# A nanobody against an actinomycete response regulator

An arginine juts from a helix of the target, a response regulator transcription factor from Actinomycetes, with leucines and other charged residues nearby. We follow a nanobody (VHH) at this site, comparing each variant with the incumbent, the best design so far. All structures and binding effects here come from computation, not from experiment.

Target sequence: MGAAREVLLAEPGLDREACAAVVAGAGLPRPPRAWPCELTDREVDVLRLAARGLTNRAIAGALGVAERTVGHHLAHVYDKTGRRTRAGAAVFAMEHGLLPG

Starting nanobody: QVQLQESGGGLVQAGGSLRLSCAASERISSIQLMGWFRQGPGKEREFAAAIFLIVDETYYADSVKGRFTISRDNDKNTVYLQMNSLKPDDTAVYYCAAAKYISFSYPDSEDYYDYWGQGTQVTVSS

Numbering runs sequentially along each chain, without an antibody numbering scheme. Initially, the nanobody's CDR3 loop lies against the target's Asp45, Arg48, Leu49 and Ala62 to Gly64, while CDR2 meets Arg52, Leu54 and Pro100.

## CDR3 and its surroundings

Problem: What does F104D do in the middle of CDR3?

Solution: It is predicted to be harmful. The binder's Phe104 rests against the target's Arg48 and Leu49, and its backbone hydrogen-bonds to Asp45. With aspartate, no reliable binding mode emerges, plausibly because a broad nonpolar ring gives way to a negative charge near Asp45.

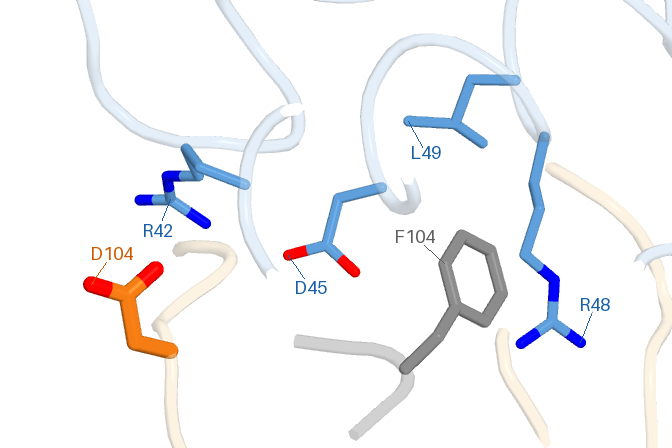
F104D near the target's Arg42, Asp45, Arg48 and Leu49, with the old side chain gray, the new one orange and target residues blue. Dashes in these pictures mark polar contacts in a single prediction; the discussion ignores those that don't recur across predictions.

Problem: How does Y101S, earlier in the loop, fare?

Solution: It underperforms in silico. The binder's Tyr101 covers the target's Leu63 and Gly64, whereas the serine variant cannot be placed with confidence. Serine is probably too small to cover that surface.

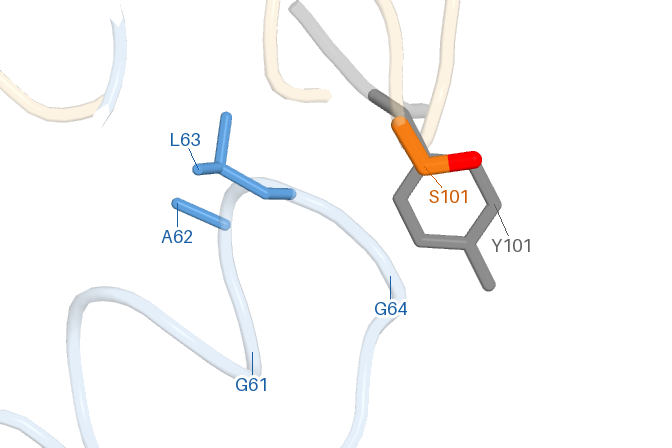
Y101S beside target residues Gly61 to Gly64.

Problem: What follows from adding a charge with S105D?

Solution: A predicted loss. The binder's Ser105 only grazes the target's Arg30, Trp35, Asp41 and Asp45, yet aspartate leaves the binding mode uncertain. Repulsion from the two target aspartates could be responsible.

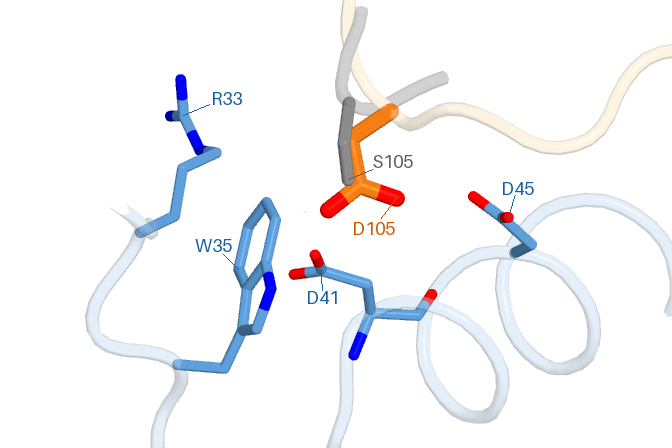
S105D with the target's Arg33, Trp35, Asp41 and Asp45.

Problem: What happens when P107Y replaces the CDR3 proline?

Solution: The variant is superior by the score and becomes the incumbent. Neither side chain contacts the target consistently, but the nanobody shifts. Its Ile54 and Tyr101 reach the target's Ala62, and its Val55 reaches Leu54, while Gln32 leaves Ala62 and Ile102 loses a backbone hydrogen bond to Arg42. Removing proline's constraint may let the loop settle differently.

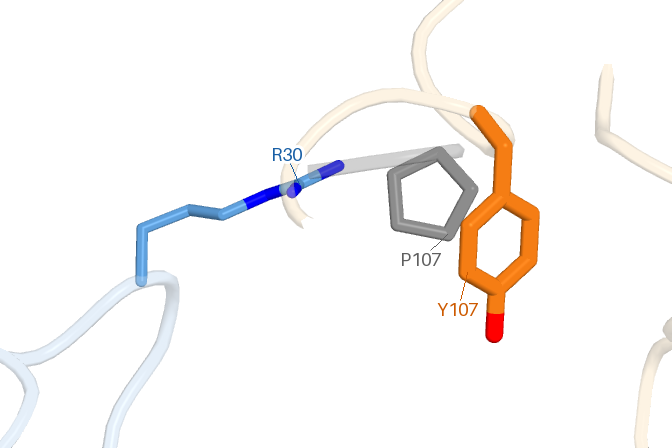
P107Y and the target's Arg30.

Problem: How does the neighbouring mutation Y106I compare?

Solution: It is inferior by the score. Both binder side chains merely brush the target's Arg30. The variant even adds contacts elsewhere, including a hydrogen bond from the binder's Tyr59 to Arg48, so the contacts do not explain the result.

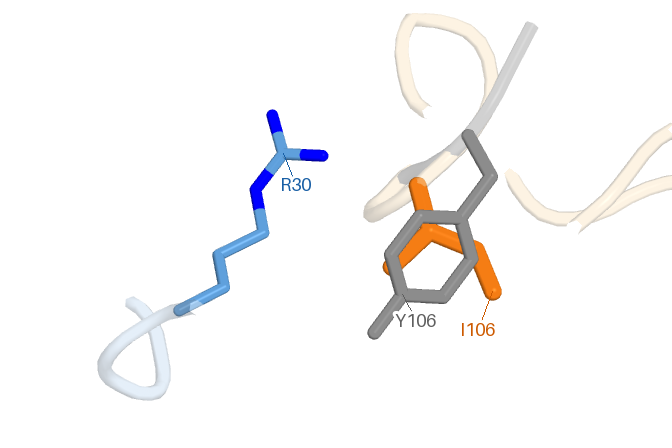
Y106I and the target's Arg30.

Problem: What does a larger ring, Y101W, change?

Solution: It is predicted to be harmless, with no clear benefit, so Tyr101 stays. Tryptophan keeps tyrosine's contacts with the target's Ala62, Leu63 and Gly64 and also reaches Arg16. Either flat ring seems adequate here.

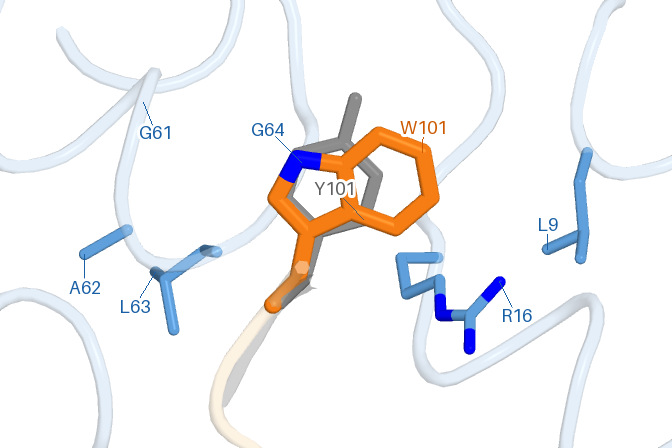
Y101W with the target's Leu9, Arg16 and Gly61 to Gly64.

Problem: What is the effect of S109R, further along CDR3?

Solution: It is expected to enhance affinity and is carried forward. Serine skims only the target's Arg30, while arginine also lightly meets Ala24, Gly27 and Leu28. The binder's Ser103 gains contact with the target's Glu17. Longer reach may help, though such faint contacts offer only a tentative explanation.

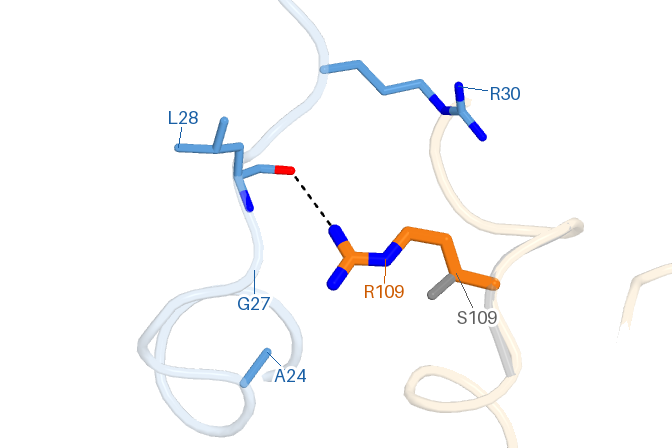
S109R near the target's Ala24, Gly27, Leu28 and Arg30.

Problem: And if R109Y puts a ring at that position?

Solution: This is a predicted loss, and Arg109 remains. Tyrosine settles against the target's Arg30, but the binder's Ser103 loses its hydrogen bond to Glu17, and Tyr101 leaves Arg16. A firmer local contact may come at the expense of the rest of the loop.

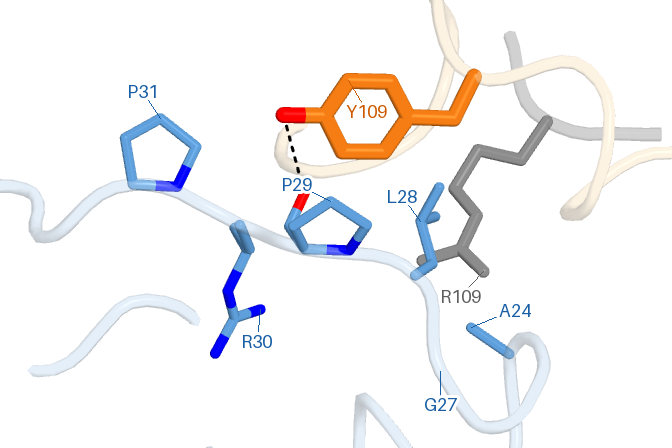
R109Y with the target's Ala24 and Gly27 to Pro31.

Problem: How does a branched side chain, Y101I, perform?

Solution: It is far inferior by the score. The incumbent's tyrosine spans the target's Arg16 and Gly61 to Gly64. Isoleucine retains only Leu63 and Gly64, and the nanobody moves, separating its Ile102 from Leu63. Together with the serine and tryptophan results, this suggests a need for a broad aromatic face.

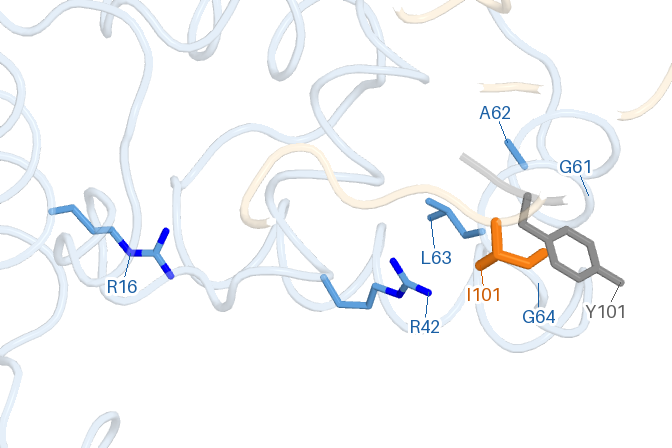
Y101I with the target's Arg16, Arg42 and Gly61 to Gly64.

## CDR2 and the target's Arg52

Problem: What comes of E57W, which swaps an acid for a ring in CDR2?

Solution: The variant outperforms in silico and takes over as incumbent. The binder's Glu57 forms a salt bridge with the target's Arg52, whereas tryptophan lies against Arg48, Leu49, Arg52 and Pro100. The backbone of the binder's Val55 gains a hydrogen bond to Arg52, although Asp114 loses a salt bridge to the target's Arg5. Arginines offer nonpolar stems and flat tips for a ring to cover, which may outweigh exposed charge pairs.

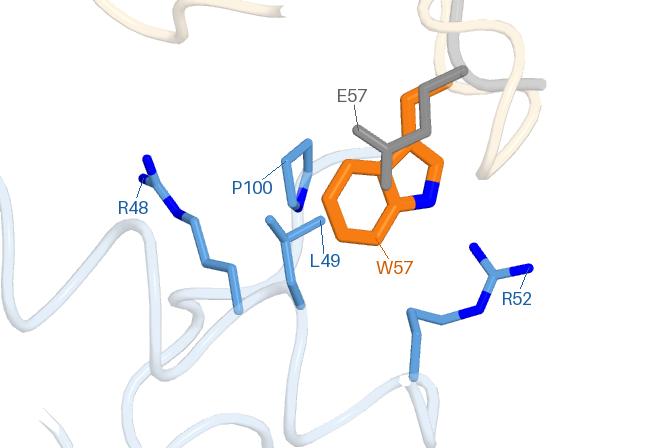
E57W among the target's Arg48, Leu49, Arg52 and Pro100.

## The middle of CDR3

Problem: What does an acid introduced by S103D do?

Solution: It is expected to reduce affinity sharply. The binder's Ser103 hydrogen-bonds to the target's Glu17. Aspartate loses that bond and sits near Asp45, where like charges probably repel. The binder's Ile54 and Tyr101 also lose Ala62.

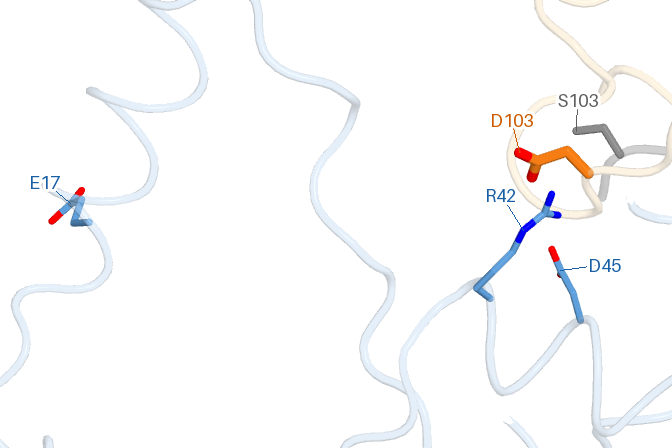
S103D with the target's Glu17, Arg42 and Asp45.

Problem: What difference does the hydroxyl of F104Y make?

Solution: It brings a large predicted loss. The binder's phenylalanine touches the target's Asp45, Arg48 and Leu49, but tyrosine misses Leu49. As with aspartate earlier, a polar group seems poorly suited to this spot.

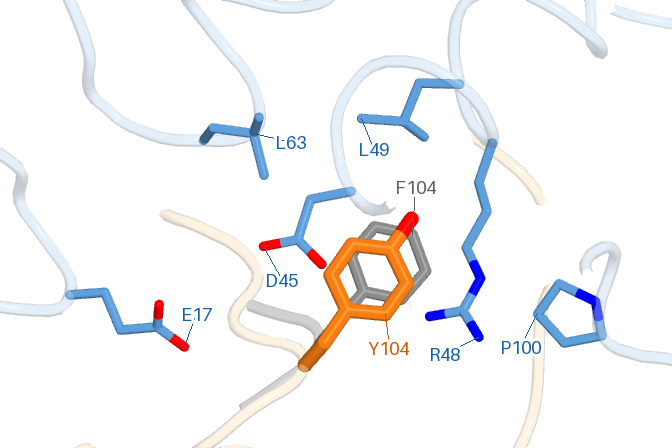
F104Y with nearby target residues, including Asp45, Arg48 and Leu49.

Problem: How does the shorter side chain of I102V fare?

Solution: It underperforms badly in silico. The binder's Ile102 nestles among the target's Leu49, Ala62 and Leu63, with a backbone-to-backbone hydrogen bond to Ala62. Valine keeps that bond but no longer reaches Leu49, and the nanobody shifts. Being one carbon shorter probably leaves a gap.

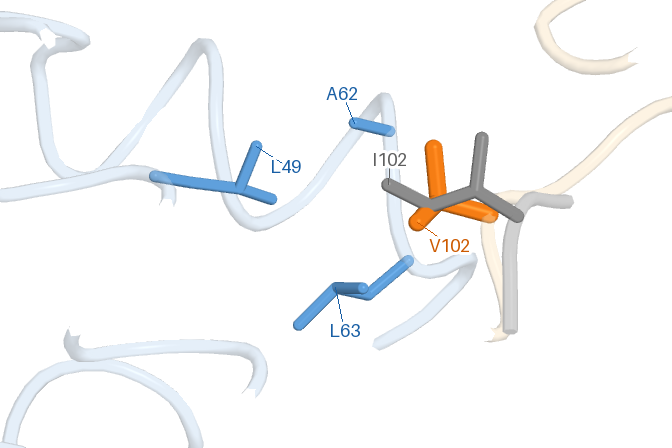
I102V among the target's Leu49, Ala62 and Leu63.

Problem: What does S105D do in the present incumbent?

Solution: It is predicted to be very harmful. The binder's Ser105 now hydrogen-bonds to the target's Glu17 and, through its backbone, to Arg30. Aspartate keeps the Arg30 bond and gains a salt bridge to Arg33, but loses Glu17 and approaches Asp41 and Asp45 as the pose changes. The salt bridge apparently cannot offset these acidic surroundings.

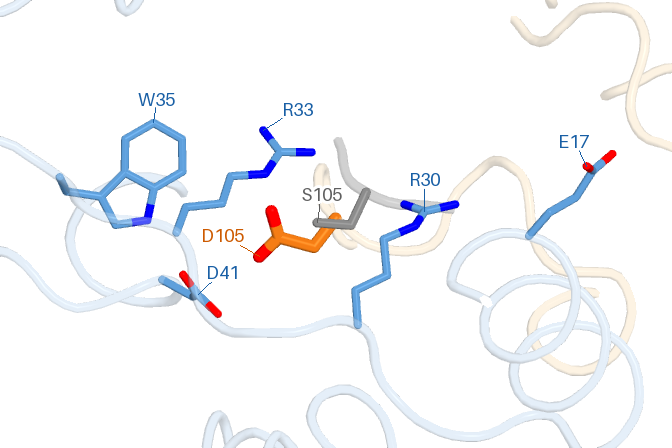
S105D with the target's Glu17, Arg30, Arg33, Trp35 and Asp41.

Problem: What about adding bulk with I102F?

Solution: The variant is far inferior by the score. Phenylalanine keeps isoleucine's contacts with the target's Leu49 and Ala62, including the backbone bond, but loses Leu63, and the nanobody moves. With valine also losing, shape appears to matter as much as hydrophobicity.

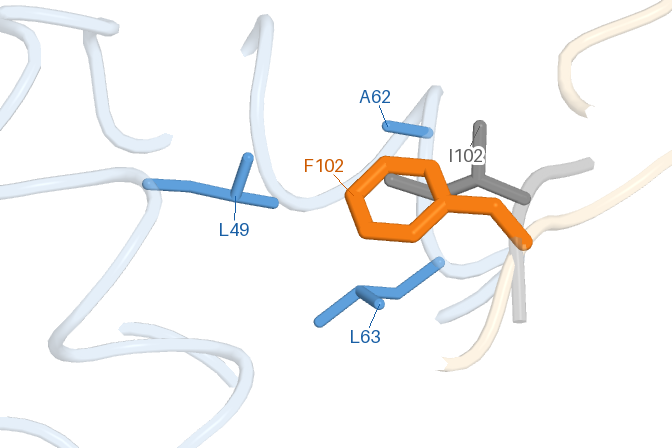
I102F among the target's Leu49, Ala62 and Leu63.

Problem: What happens when S103R brings in a positive charge?

Solution: It is predicted to be helpful, and the variant becomes the incumbent. Arginine gives up serine's bond to the target's Glu17 and lies against Arg42, despite their like charges. The nanobody shifts, its Ile102 and Phe104 regaining backbone hydrogen bonds to Arg42 and Asp45, while Trp57 reaches Leu99. Its Ile54 and Tyr101 leave Ala62. Several of these changes also accompany S103D, so the difference may lie in a positive charge suiting the nearby acids, though no salt bridge appears.

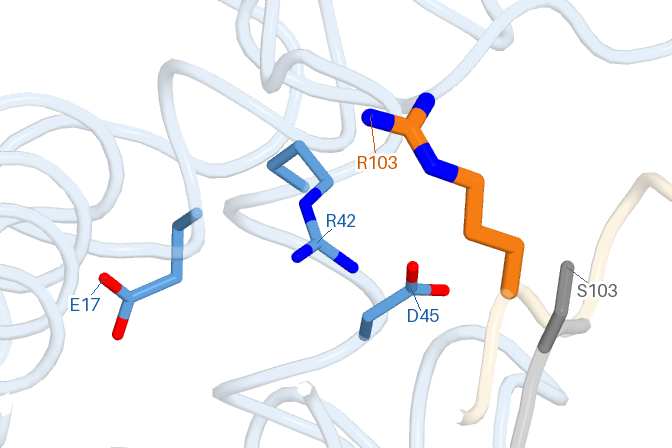
S103R with the target's Glu17, Arg42 and Asp45.

## The flanks of the interface

Problem: How does the CDR1 mutation Q32L compare?

Solution: It is expected to reduce affinity greatly. Both side chains touch the target's Ala62, but the binder's Ile102 loses Leu49. The effect may be indirect, since the local contact does not account for it.

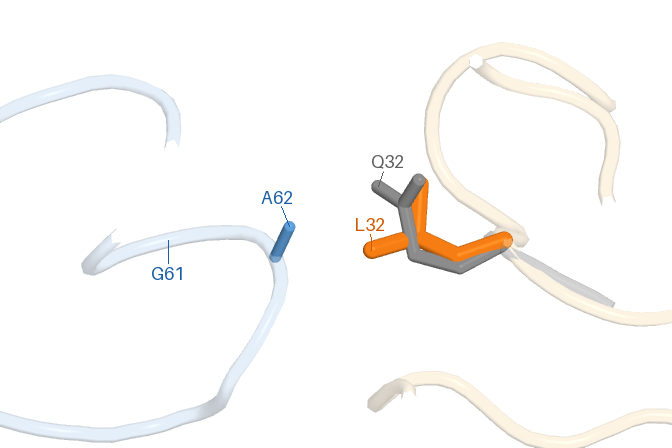
Q32L beside the target's Gly61 and Ala62.

Problem: What does K100R, near the start of CDR3, change?

Solution: The prediction is essentially unchanged, and Lys100 stays. Both binder side chains are positive and scarcely reach the target's Ala62, so the exchange probably alters little.

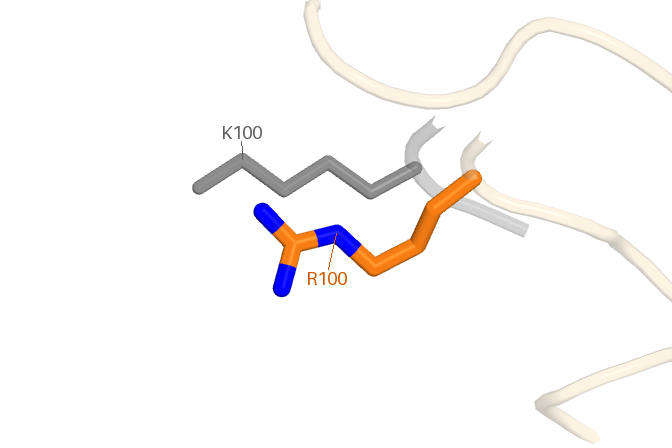
K100R, with no target residue near enough to be drawn.

Problem: What follows if W57E restores the original CDR2 residue?

Solution: It underperforms in silico, so Trp57 stays. Glutamate forms salt bridges with the target's Arg48 and Arg52 and still touches Pro100, but loses tryptophan's contact with Leu99. The binder's Val55 also loses its backbone bond to Arg52. Again, coverage by a ring seems worth more here than charge pairing.

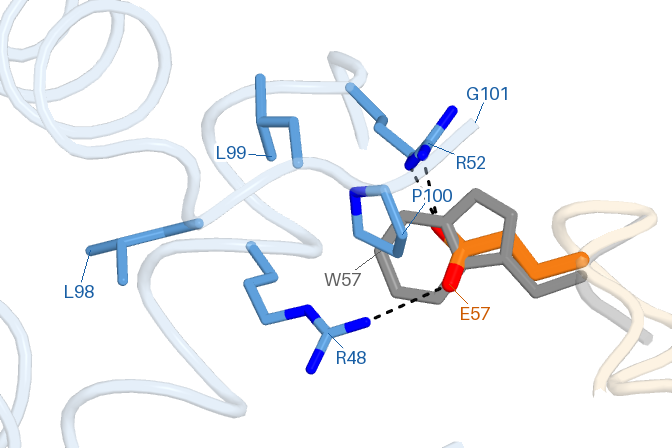
W57E with the target's Arg48, Arg52 and Leu98 to Gly101.

## The whole interface

The best design carries E57W+S103R+P107Y+S109R. It is far superior to the start by the score, and its interface is predicted with confidence.

Final nanobody: QVQLQESGGGLVQAGGSLRLSCAASERISSIQLMGWFRQGPGKEREFAAAIFLIVDWTYYADSVKGRFTISRDNDKNTVYLQMNSLKPDDTAVYYCAAAKYIRFSYYDREDYYDYWGQGTQVTVSS

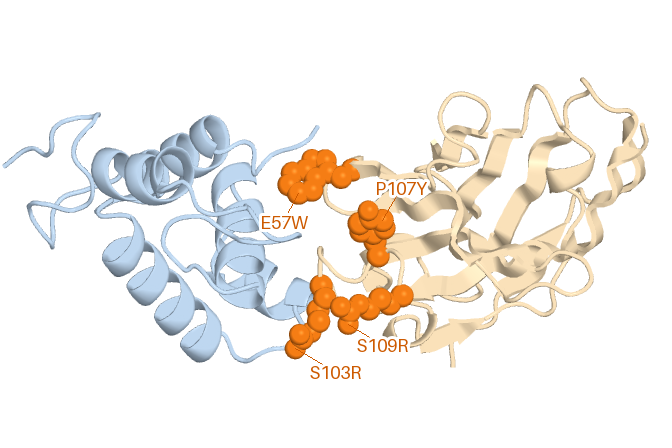
The final complex, with the target pale blue, the binder pale orange and side chains that differ from the start as orange spheres.

The predictions favor a closely fitted CDR3 core. The binder needs a broad aromatic at 101 over the target's Leu63 and Gly64, isoleucine at 102 among Leu49, Ala62 and Leu63, and phenylalanine at 104 against Arg48 and Leu49. Backbone hydrogen bonds to the target's Arg42, Asp45 and Ala62 accompany this core.

Around it, they favor tryptophan at binder position 57 across the target's Arg48, Arg52, Leu99 and Pro100, arginine at 103 beside Arg42, and glutamine at 32 beside Ala62. Tyr106, Tyr107 and Arg109 are also preferred in the binder, for less certain reasons.

They argue against aspartate at binder positions 103 to 105, a hydroxyl on the ring at 104, a smaller or larger residue at 102, and losing the ring at 101. Although this target displays many arginines, the modelled designs do better by covering them than by pairing them with acids.